Reading a nanobody interface on a lipoyl-binding domain

The surface covered by this nanobody belongs to a lipoyl-binding domain-containing protein from flowering plants (Mesangiospermae). It combines a hydrophobic patch, built largely from strands, with acidic side chains on a nearby loop and helix.

Target sequence: MGTSLIPSSSKLSRNPNSFPPLHRNKPLIQAKIREIFMPALSSTMTEGKIVSWVKSEGDKLSKGESVVVVESDKADMDVETFYDDYLAAIMVDEGGVAAVGSAIAFLAETEEIS

Starting nanobody: QVQLVESGGGLVRTGGSLRLSCAASGSNSRYFLFKWYRQAPGLQREWIATIYPNGNTDYASSVEGRFTGSRENEETVYLYLNNLEPEDTAVYYCEVIDLMAAEDYWGQGTQVTVSS

Backbone model:
């Protein structure tokens, strides 16, 4: 069962990607970039500590793989990716602290046109 | 706003080398992800390389071993094109992705022509 299809009725491109004019517009939707957030490991947790990054920037991720280990009180917990992506950037280094719900890493998918 | 400048293209003989550069300035440069693409006339754009904020790189199999990406600093990357062949003739594009703003910007491209 595939995802819902949107009929693409108007195809008028002389170049499939008219890069310069379209990419100069500031409000561009970047559906290919996702974030990993510091999870709430308990109902009272306000921040967490990065214990270790299991992956490095550029590593390919499979859904369900551990990406980072975080600590709240005394429990270390793996944070798994929900998507097949690449780890694009680490925002909070090992030993760093981040508020629950703040971004700790960026993920990027392979571009569809590559 | 990100301002992006590509350079380094030109005419080179088979077996030659070139260095392309892409400089992008902006307040979020720590989280710039750079990608290189190329497009020959009448063909679809082909991804070539990705250069991550920490300097790690990935390559398309078509160029791995011949092309090398490097990150000079937060705002500047290079693509070294070695052992060039006529099939490498294309316009080469840099894309910079501002991960923090979730926006991307493209250069206008630099022509690389490899003569036999």
């Amino acid at each position: 069962m595939g995802t819902s299809l949107i009929p693409s009725s108007s195809k008028l491109s002389r170049n499939p990607n008219s890069f310069p004019p379209l990419h100069r517009n500031k409000p561009l939707i970047q559906a290919k970039i996702r974030e990993i957030f510091m999870p709430a490991l308990s109902s009272t947790m306000t921040e967490g500590k990065i214990v270790s990054w299991v992956k490095s920037e550029g590593d390919k991720l499979s859904k369900g793989e551990s990406v980072v280990v975080v600590e709240s009180d005394k429990a270390d917990m793996d944070v798994e990716t929900f998507y097949d992506d690449y780890l694009a950037a680490i925002m909070v280094d090992e030993g760093g602290v981040a508020a629950v719900g703040s971004a700790i890493a960026f993920l990027a998918e392979t571009e569809e046109i590559s | 706003q990100v301002q992006l400048v590509e350079s380094g293209g030109g005419l080179v003989r088979t077996g030659g080398s070139l260095r392309l550069s892409c400089a992008a300035s902006g307040s979020n440069s720590r989280y710039f992800l750079f990608k290189w693409y190329r497009q020959a006339p009448g063909l679809q754009r082909e991804w070539i390389a990705t250069i991550y904020p920490n300097g790690n790189t990935d390559y398309a199999s078509s160029v791995e071993g011949r092309f090398t990406g490097s990150r000079e600093n937060e705002e500047t990357v290079y693509l070294y094109l070695n052992n060039l062949e006529p099939e490498d003739t294309a316009v080469y594009y840099c894309e910079v992705i501002d991960l923090m703003a979730a926006e991307d910007y493209w250069g206008q491209g630099t022509q690389v022509t490899v003569s036999s």

Both chains are numbered sequentially, without an antibody numbering scheme. At the outset, the binder's CDR1 and CDR3 cover target Ile33, Ala88, Met91 and Phe106, CDR2 lies against target Glu57 and Gly58, and the framework reaches target Phe19 and Glu111. Every structure and binding effect here is computed, and however plausible, none has been measured.

All swaps are in the nanobody. Each candidate is made from and compared with the running best, initially the starting design.

1. What does Y31L + N54V do? It ranks far worse, with no reliable placement on the target. Binder Tyr31 had rested against target Met91 and Phe106, while binder Asn54 hydrogen-bonded to target Glu57 through its backbone. Losing the broad ring or putting a branched, nonpolar residue beside an acid could each be costly.

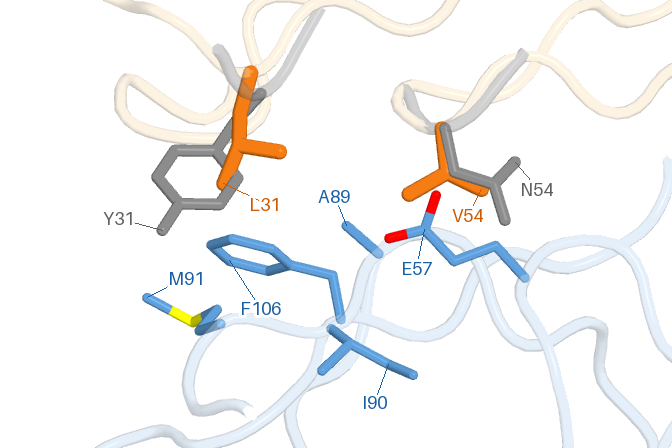
Y31L + N54V laid onto the earlier pose near target Glu57, Met91 and Phe106, with old side chains gray, new ones orange and target residues blue. These views use one predicted model apiece and draw its polar contacts as dashes; the description keeps to bonds found in a majority of the models.

2. How does Y31E + Y52H + N56Q + A102G fare? Computed binding goes down sharply, and the pose becomes uncertain. A charge replaces the ring on the hydrophobic patch, and binder Tyr52, which covered target Glu57, Gly58 and Ala88, becomes smaller. The blame cannot be apportioned.

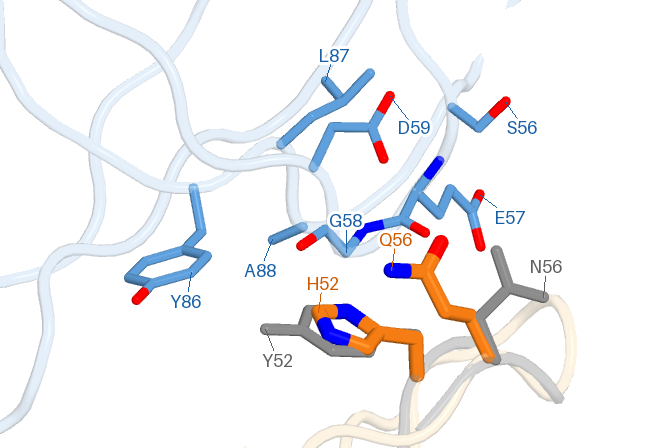
Y52H + N56Q laid onto the earlier pose near target Glu57, Gly58 and Ala88.

3. What about L99E + E103D? The pair is predicted to destabilize the complex severely, leaving no dependable pose. Binder Glu103 had no lasting contact, but binder Leu99 nestled among target Ile33, Ala88 and Phe106. A carboxylate in those oily surroundings is the likelier problem.

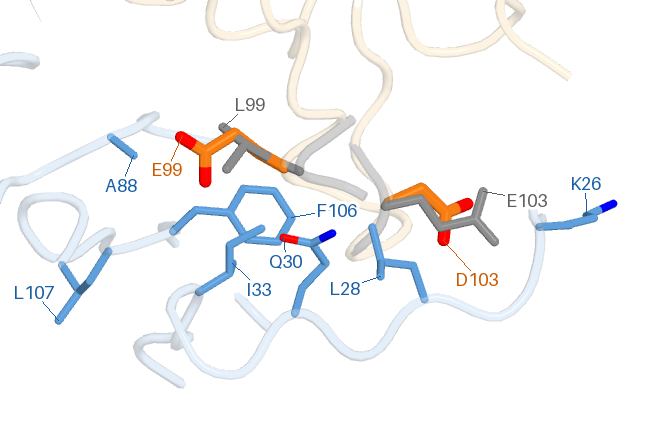
L99E + E103D laid onto the earlier pose near target Ile33, Ala88 and Phe106.

4. Does D58E + L99F + D104G change the picture? This candidate ranks far worse and cannot be placed with confidence. The binder's two aspartates only grazed the target, so suspicion falls on position 99, where a rigid ring may not fit the space leucine occupied.

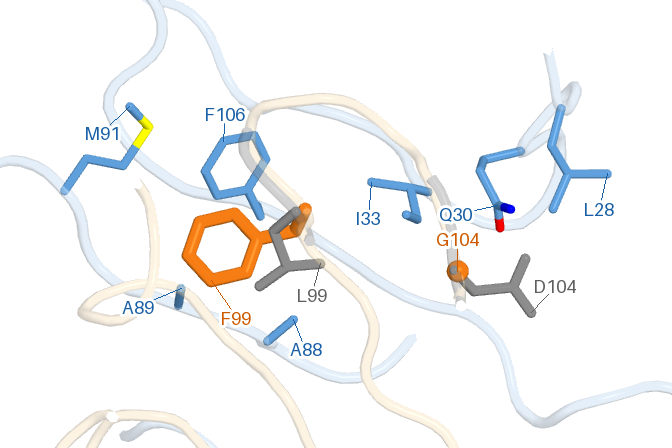
L99F + D104G laid onto the earlier pose near target Gln30, Ile33 and Phe106.

5. What follows from Y52F + N54R + D58R + D104S? A large predicted gain makes this the running best. In a shifted pose, binder Arg54 forms salt bridges with target Glu57 and Asp93 and hydrogen-bonds to the backbone of target Ile90. Binder Arg58 bonds to target Tyr86 and pairs with target Glu112, while binder Phe52 covers target Gly58, Tyr86 and Ala88. Trading acids for bases plausibly suits this acidic surface, though no swap is isolated.

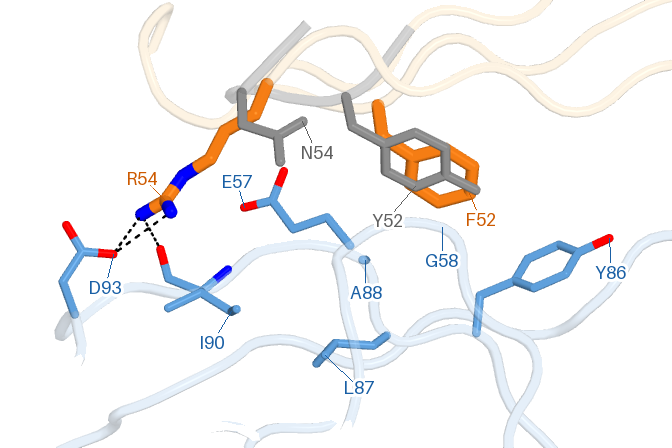
Y52F + N54R beside target Glu57, Tyr86, Ala88, Ile90 and Asp93.

6. Where does R30G + T50A + F52A + L99F lead? To a large predicted loss, with no trustworthy pose. The swaps remove the ring at binder position 52 and the hydroxyl that binder Thr50 offered target Glu111, and may again crowd position 99.

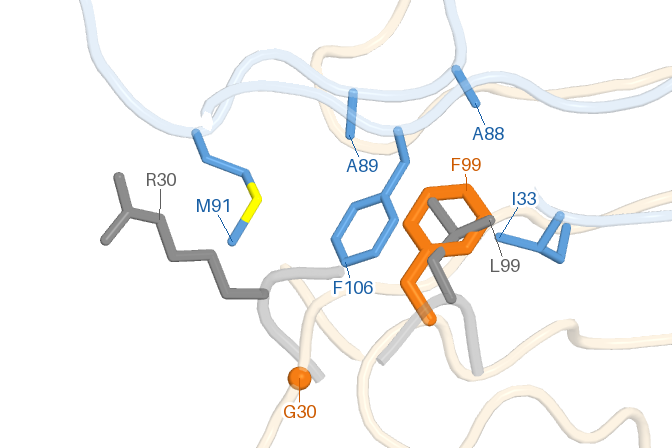
R30G + L99F laid onto the earlier pose near target Ile33, Met91 and Phe106.

7. And T50A + L99P + M100F + A102V? The ranking is about level, so the running best stays. Binder Pro99 retains only target Phe106, but binder Phe100 spans target Met91 and Phe106, and binder Trp47 meets target Ile113 as the pose moves. New contacts may offset lost ones; neither Thr50 nor Leu99 is indispensable in this binder.

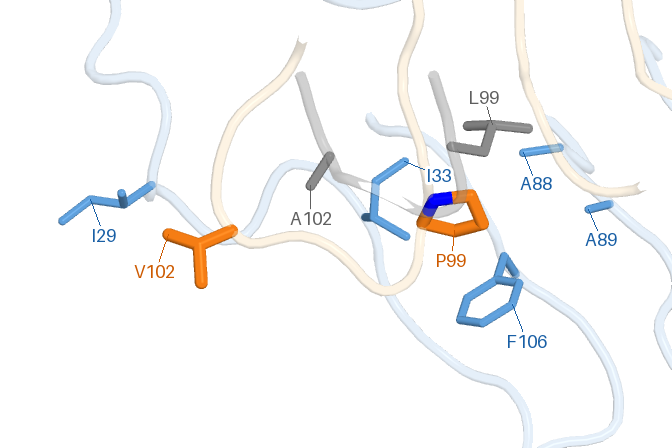
L99P + A102V near target Ile33, Ala88 and Phe106.

8. What happens with Y31R + K35I + R54L + L99A? Computed binding drops steeply, and no convincing pose emerges. Binder Lys35 and Arg54 give up the charges that paired with target Glu111, Glu57 and Asp93, while the hydrophobic patch receives a charge and less nonpolar cover. Any of these could contribute.

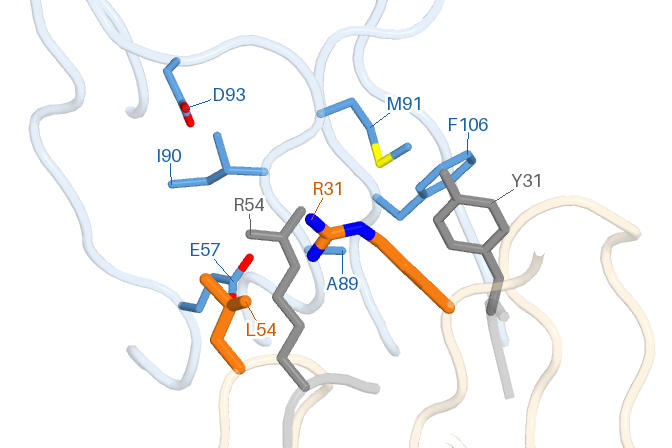
Y31R + R54L near target Glu57, Met91, Asp93 and Phe106.

9. How does R54W + R58F compare? It ranks far worse, with its placement unresolved. Both binder arginines had engaged target acids, and bulky aromatic rings cannot replace those salt bridges. The loss may reflect size as well as charge.

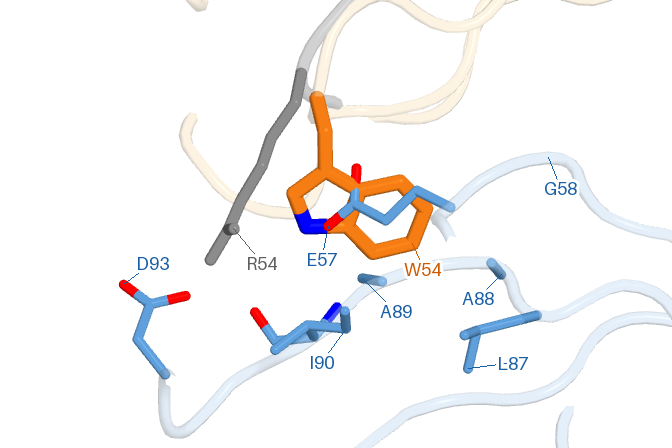
R54W laid onto the earlier pose near target Glu57, Ile90 and Asp93.

10. What comes of R54N + A101T + S104D? Computed binding is essentially unchanged, and the swaps are set aside. Binder Asn54 keeps the backbone hydrogen bond to target Glu57 without the salt bridges, and the other new residues make no persistent contact. Since two swaps from candidate 5 are undone here, Y52F and D58R probably supplied much of its predicted gain.

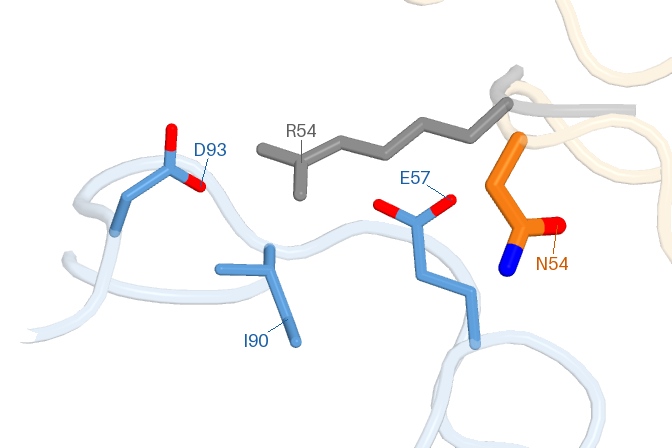
R54N beside target Glu57, Ile90 and Asp93.

11. What is the effect of N56A + M100V? It is predicted to stabilize the complex and becomes the running best. Binder Ala56 gives up a hydrogen bond to the backbone of target Glu57, while binder Val100 still touches target Phe106. Binder Trp47 gains a hydrogen bond to target Glu111, but binder Arg58 loses its bond to target Tyr86. These contacts do not clearly explain the improvement.

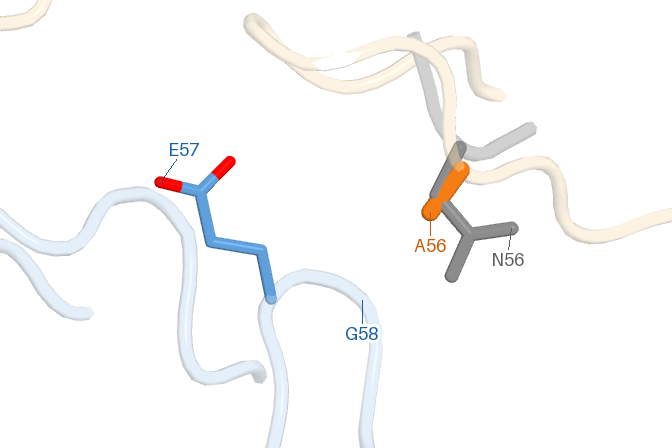
N56A beside target Glu57 and Gly58.

12. How does Y31N + R58I rank? Worse. Binder Asn31 reaches only target Met91, where tyrosine also covered Ala89 and Phe106. Binder Ile58 stays against target Tyr86 but drops the hydrogen bond arginine made to the backbone of target Gly58. Bonds from binder Trp47 and Thr50 to target Glu111 also disappear, so the cost may be spread across the interface.

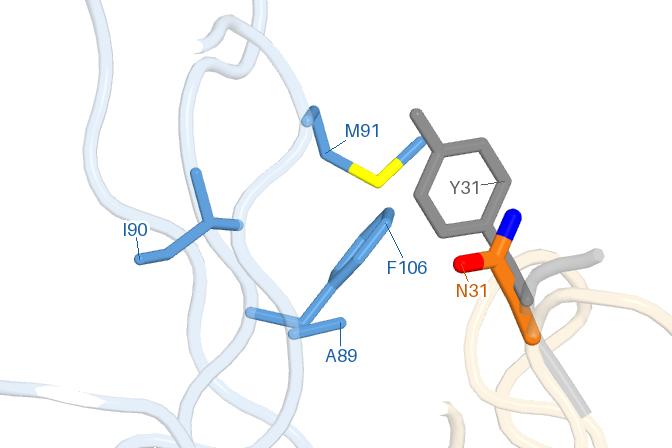
Y31N near target Ala89, Met91 and Phe106.

13. What does Y31F + F52Q + R58T + S104R bring? A large predicted loss, without a credible pose. Y31F is conservative, but binder position 52 loses its ring over target Ala88, and position 58 is shortened. Binder Ser104, by now bonded backbone to backbone with target Ile29, becomes much bulkier. No single cause can be assigned.

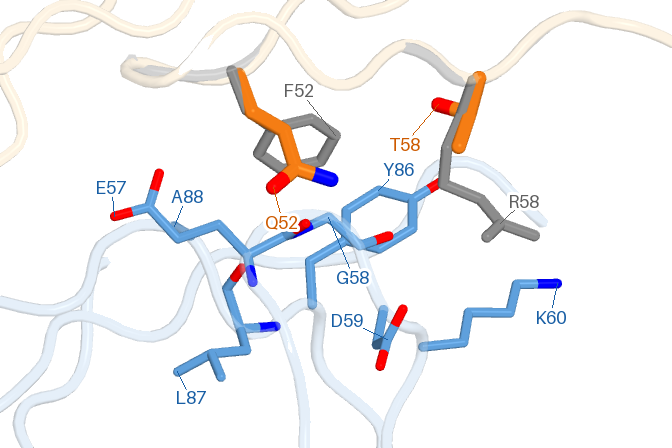
F52Q + R58T laid onto the earlier pose near target Gly58, Lys60, Tyr86 and Ala88.

14. What about T57V + R58H + A101T? Computed binding goes up, giving a new running best. Binder His58 preserves the bond to the backbone of target Gly58 and the contact with target Tyr86; the other new residues have little or no contact. The pose shifts, and binder Lys35 and Trp47 leave target Glu111 to hydrogen-bond to the backbones of target Glu112 and Ile113, respectively. That rearrangement may underlie the gain.

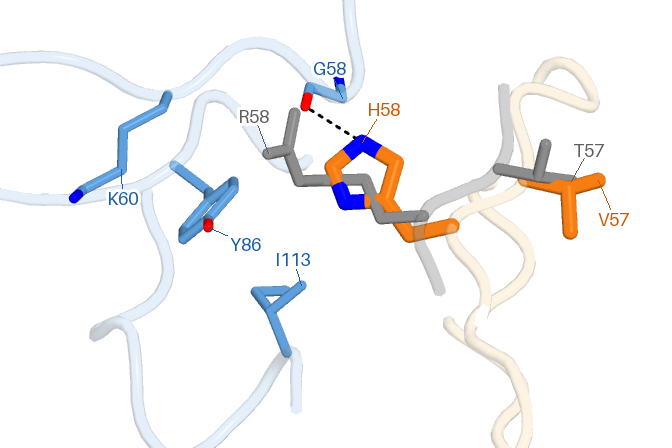
T57V + R58H near target Gly58, Tyr86 and Ile113.

15. Where does T50N + A56S land? Far below the running best in the ranking. Binder Ser56 adds a hydrogen bond to the backbone of target Glu57, but binder Asn50 loses threonine's hold on target Ile113. The pose moves, and the backbone bonds made by binder Lys35 and Trp47 vanish, apparently a poor trade.

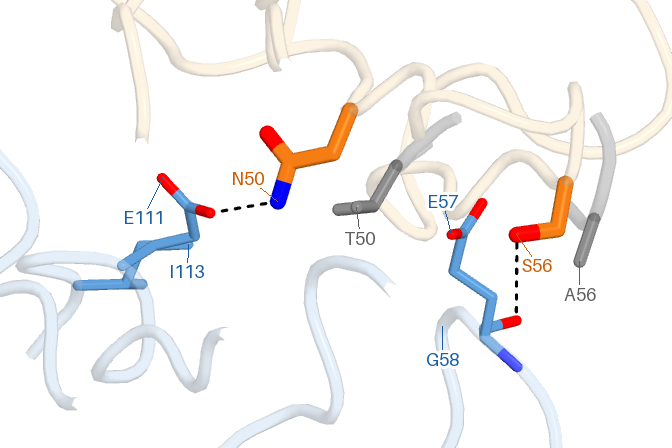
T50N + A56S near target Glu57 and Ile113.

16. What does A56R + A102L do? It is predicted to destabilize the complex greatly. Binder Arg56 gains a salt bridge with target Asp59 and a bond to the backbone of target Glu57. However, binder Leu102 loses alanine's backbone pairing with target Ala31, and binder Trp47 releases target Ile113. Larger side chains may push the binder out of register.

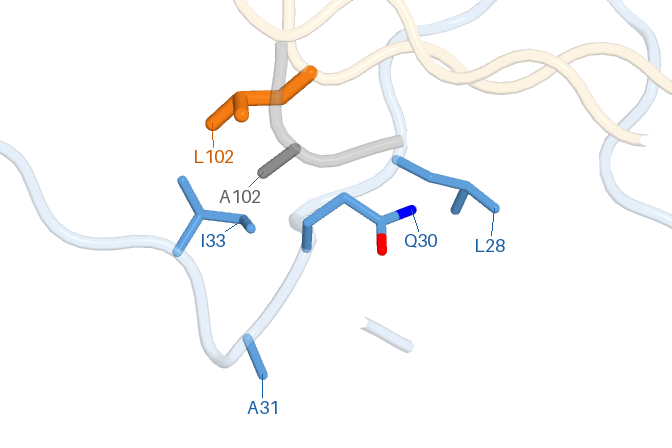
A102L near target Ala31 and Ile33.

17. How does R54N + T101R + S104D fare? It ranks far worse. Binder Asn54 stays on target Glu57 without salt bridges, and binder Arg101 finds no steady partner. Binder Asp104 trades serine's backbone pairing with target Ile29 for a salt bridge to target Arg24, and binder Lys35 and Trp47 lose their backbone bonds as the pose shifts. R54N and S104D were tolerated in candidate 10, so the difference may lie in Arg101 or the changed setting.

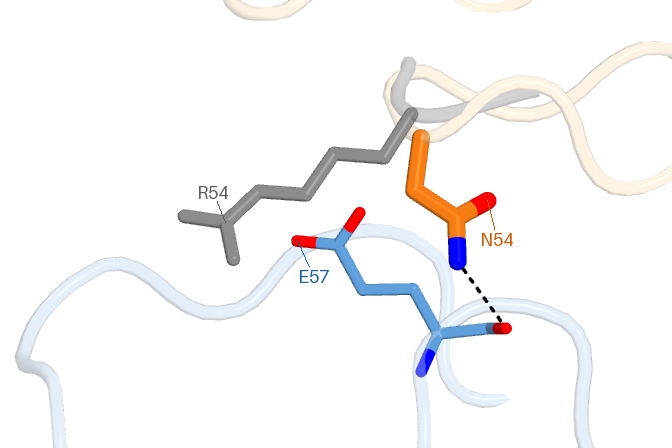
R54N beside target Glu57, with the old binder laid onto the new pose.

The overall best is candidate 14, which ranks far better than the start and has a confidently predicted interface. It carries Y52F + N54R + N56A + T57V + D58H + M100V + A101T + D104S.

Final nanobody: QVQLVESGGGLVRTGGSLRLSCAASGSNSRYFLFKWYRQAPGLQREWIATIFPRGAVHYASSVEGRFTGSRENEETVYLYLNNLEPEDTAVYYCEVIDLVTAESYWGQGTQVTVSS

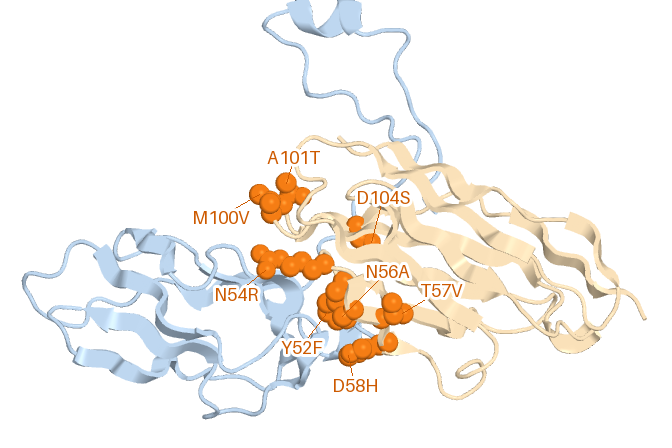
The final complex, with the target pale blue, the binder pale orange and side chains that differ from the start as orange spheres.

What does this target want? The predictions favor nonpolar cover over target Ile33, Ala88, Met91 and Phe106, supplied by binder Tyr31, Ile97, Leu99 and Val100. In CDR2 they favor phenylalanine at 52, a polar residue at 54 facing target Glu57 (arginine also reaches Asp93), a small one at 56, and histidine or arginine at 58 beside target Tyr86.

They also favor hydrogen bonds to the target's backbone: binder Lys35, Trp47 and Thr50 hold target Glu112 and Ile113, while compact binder Ala102 and Ser104 pair with target Ala31 and Ile29.

The changes to avoid, inferred from combined swaps, are charges on the hydrophobic patch, replacing binder Tyr31 or Phe52, phenylalanine at 99, and nonpolar residues at 54 or 58. A new salt bridge or hydrogen bond is not favored when it comes at the expense of those backbone contacts.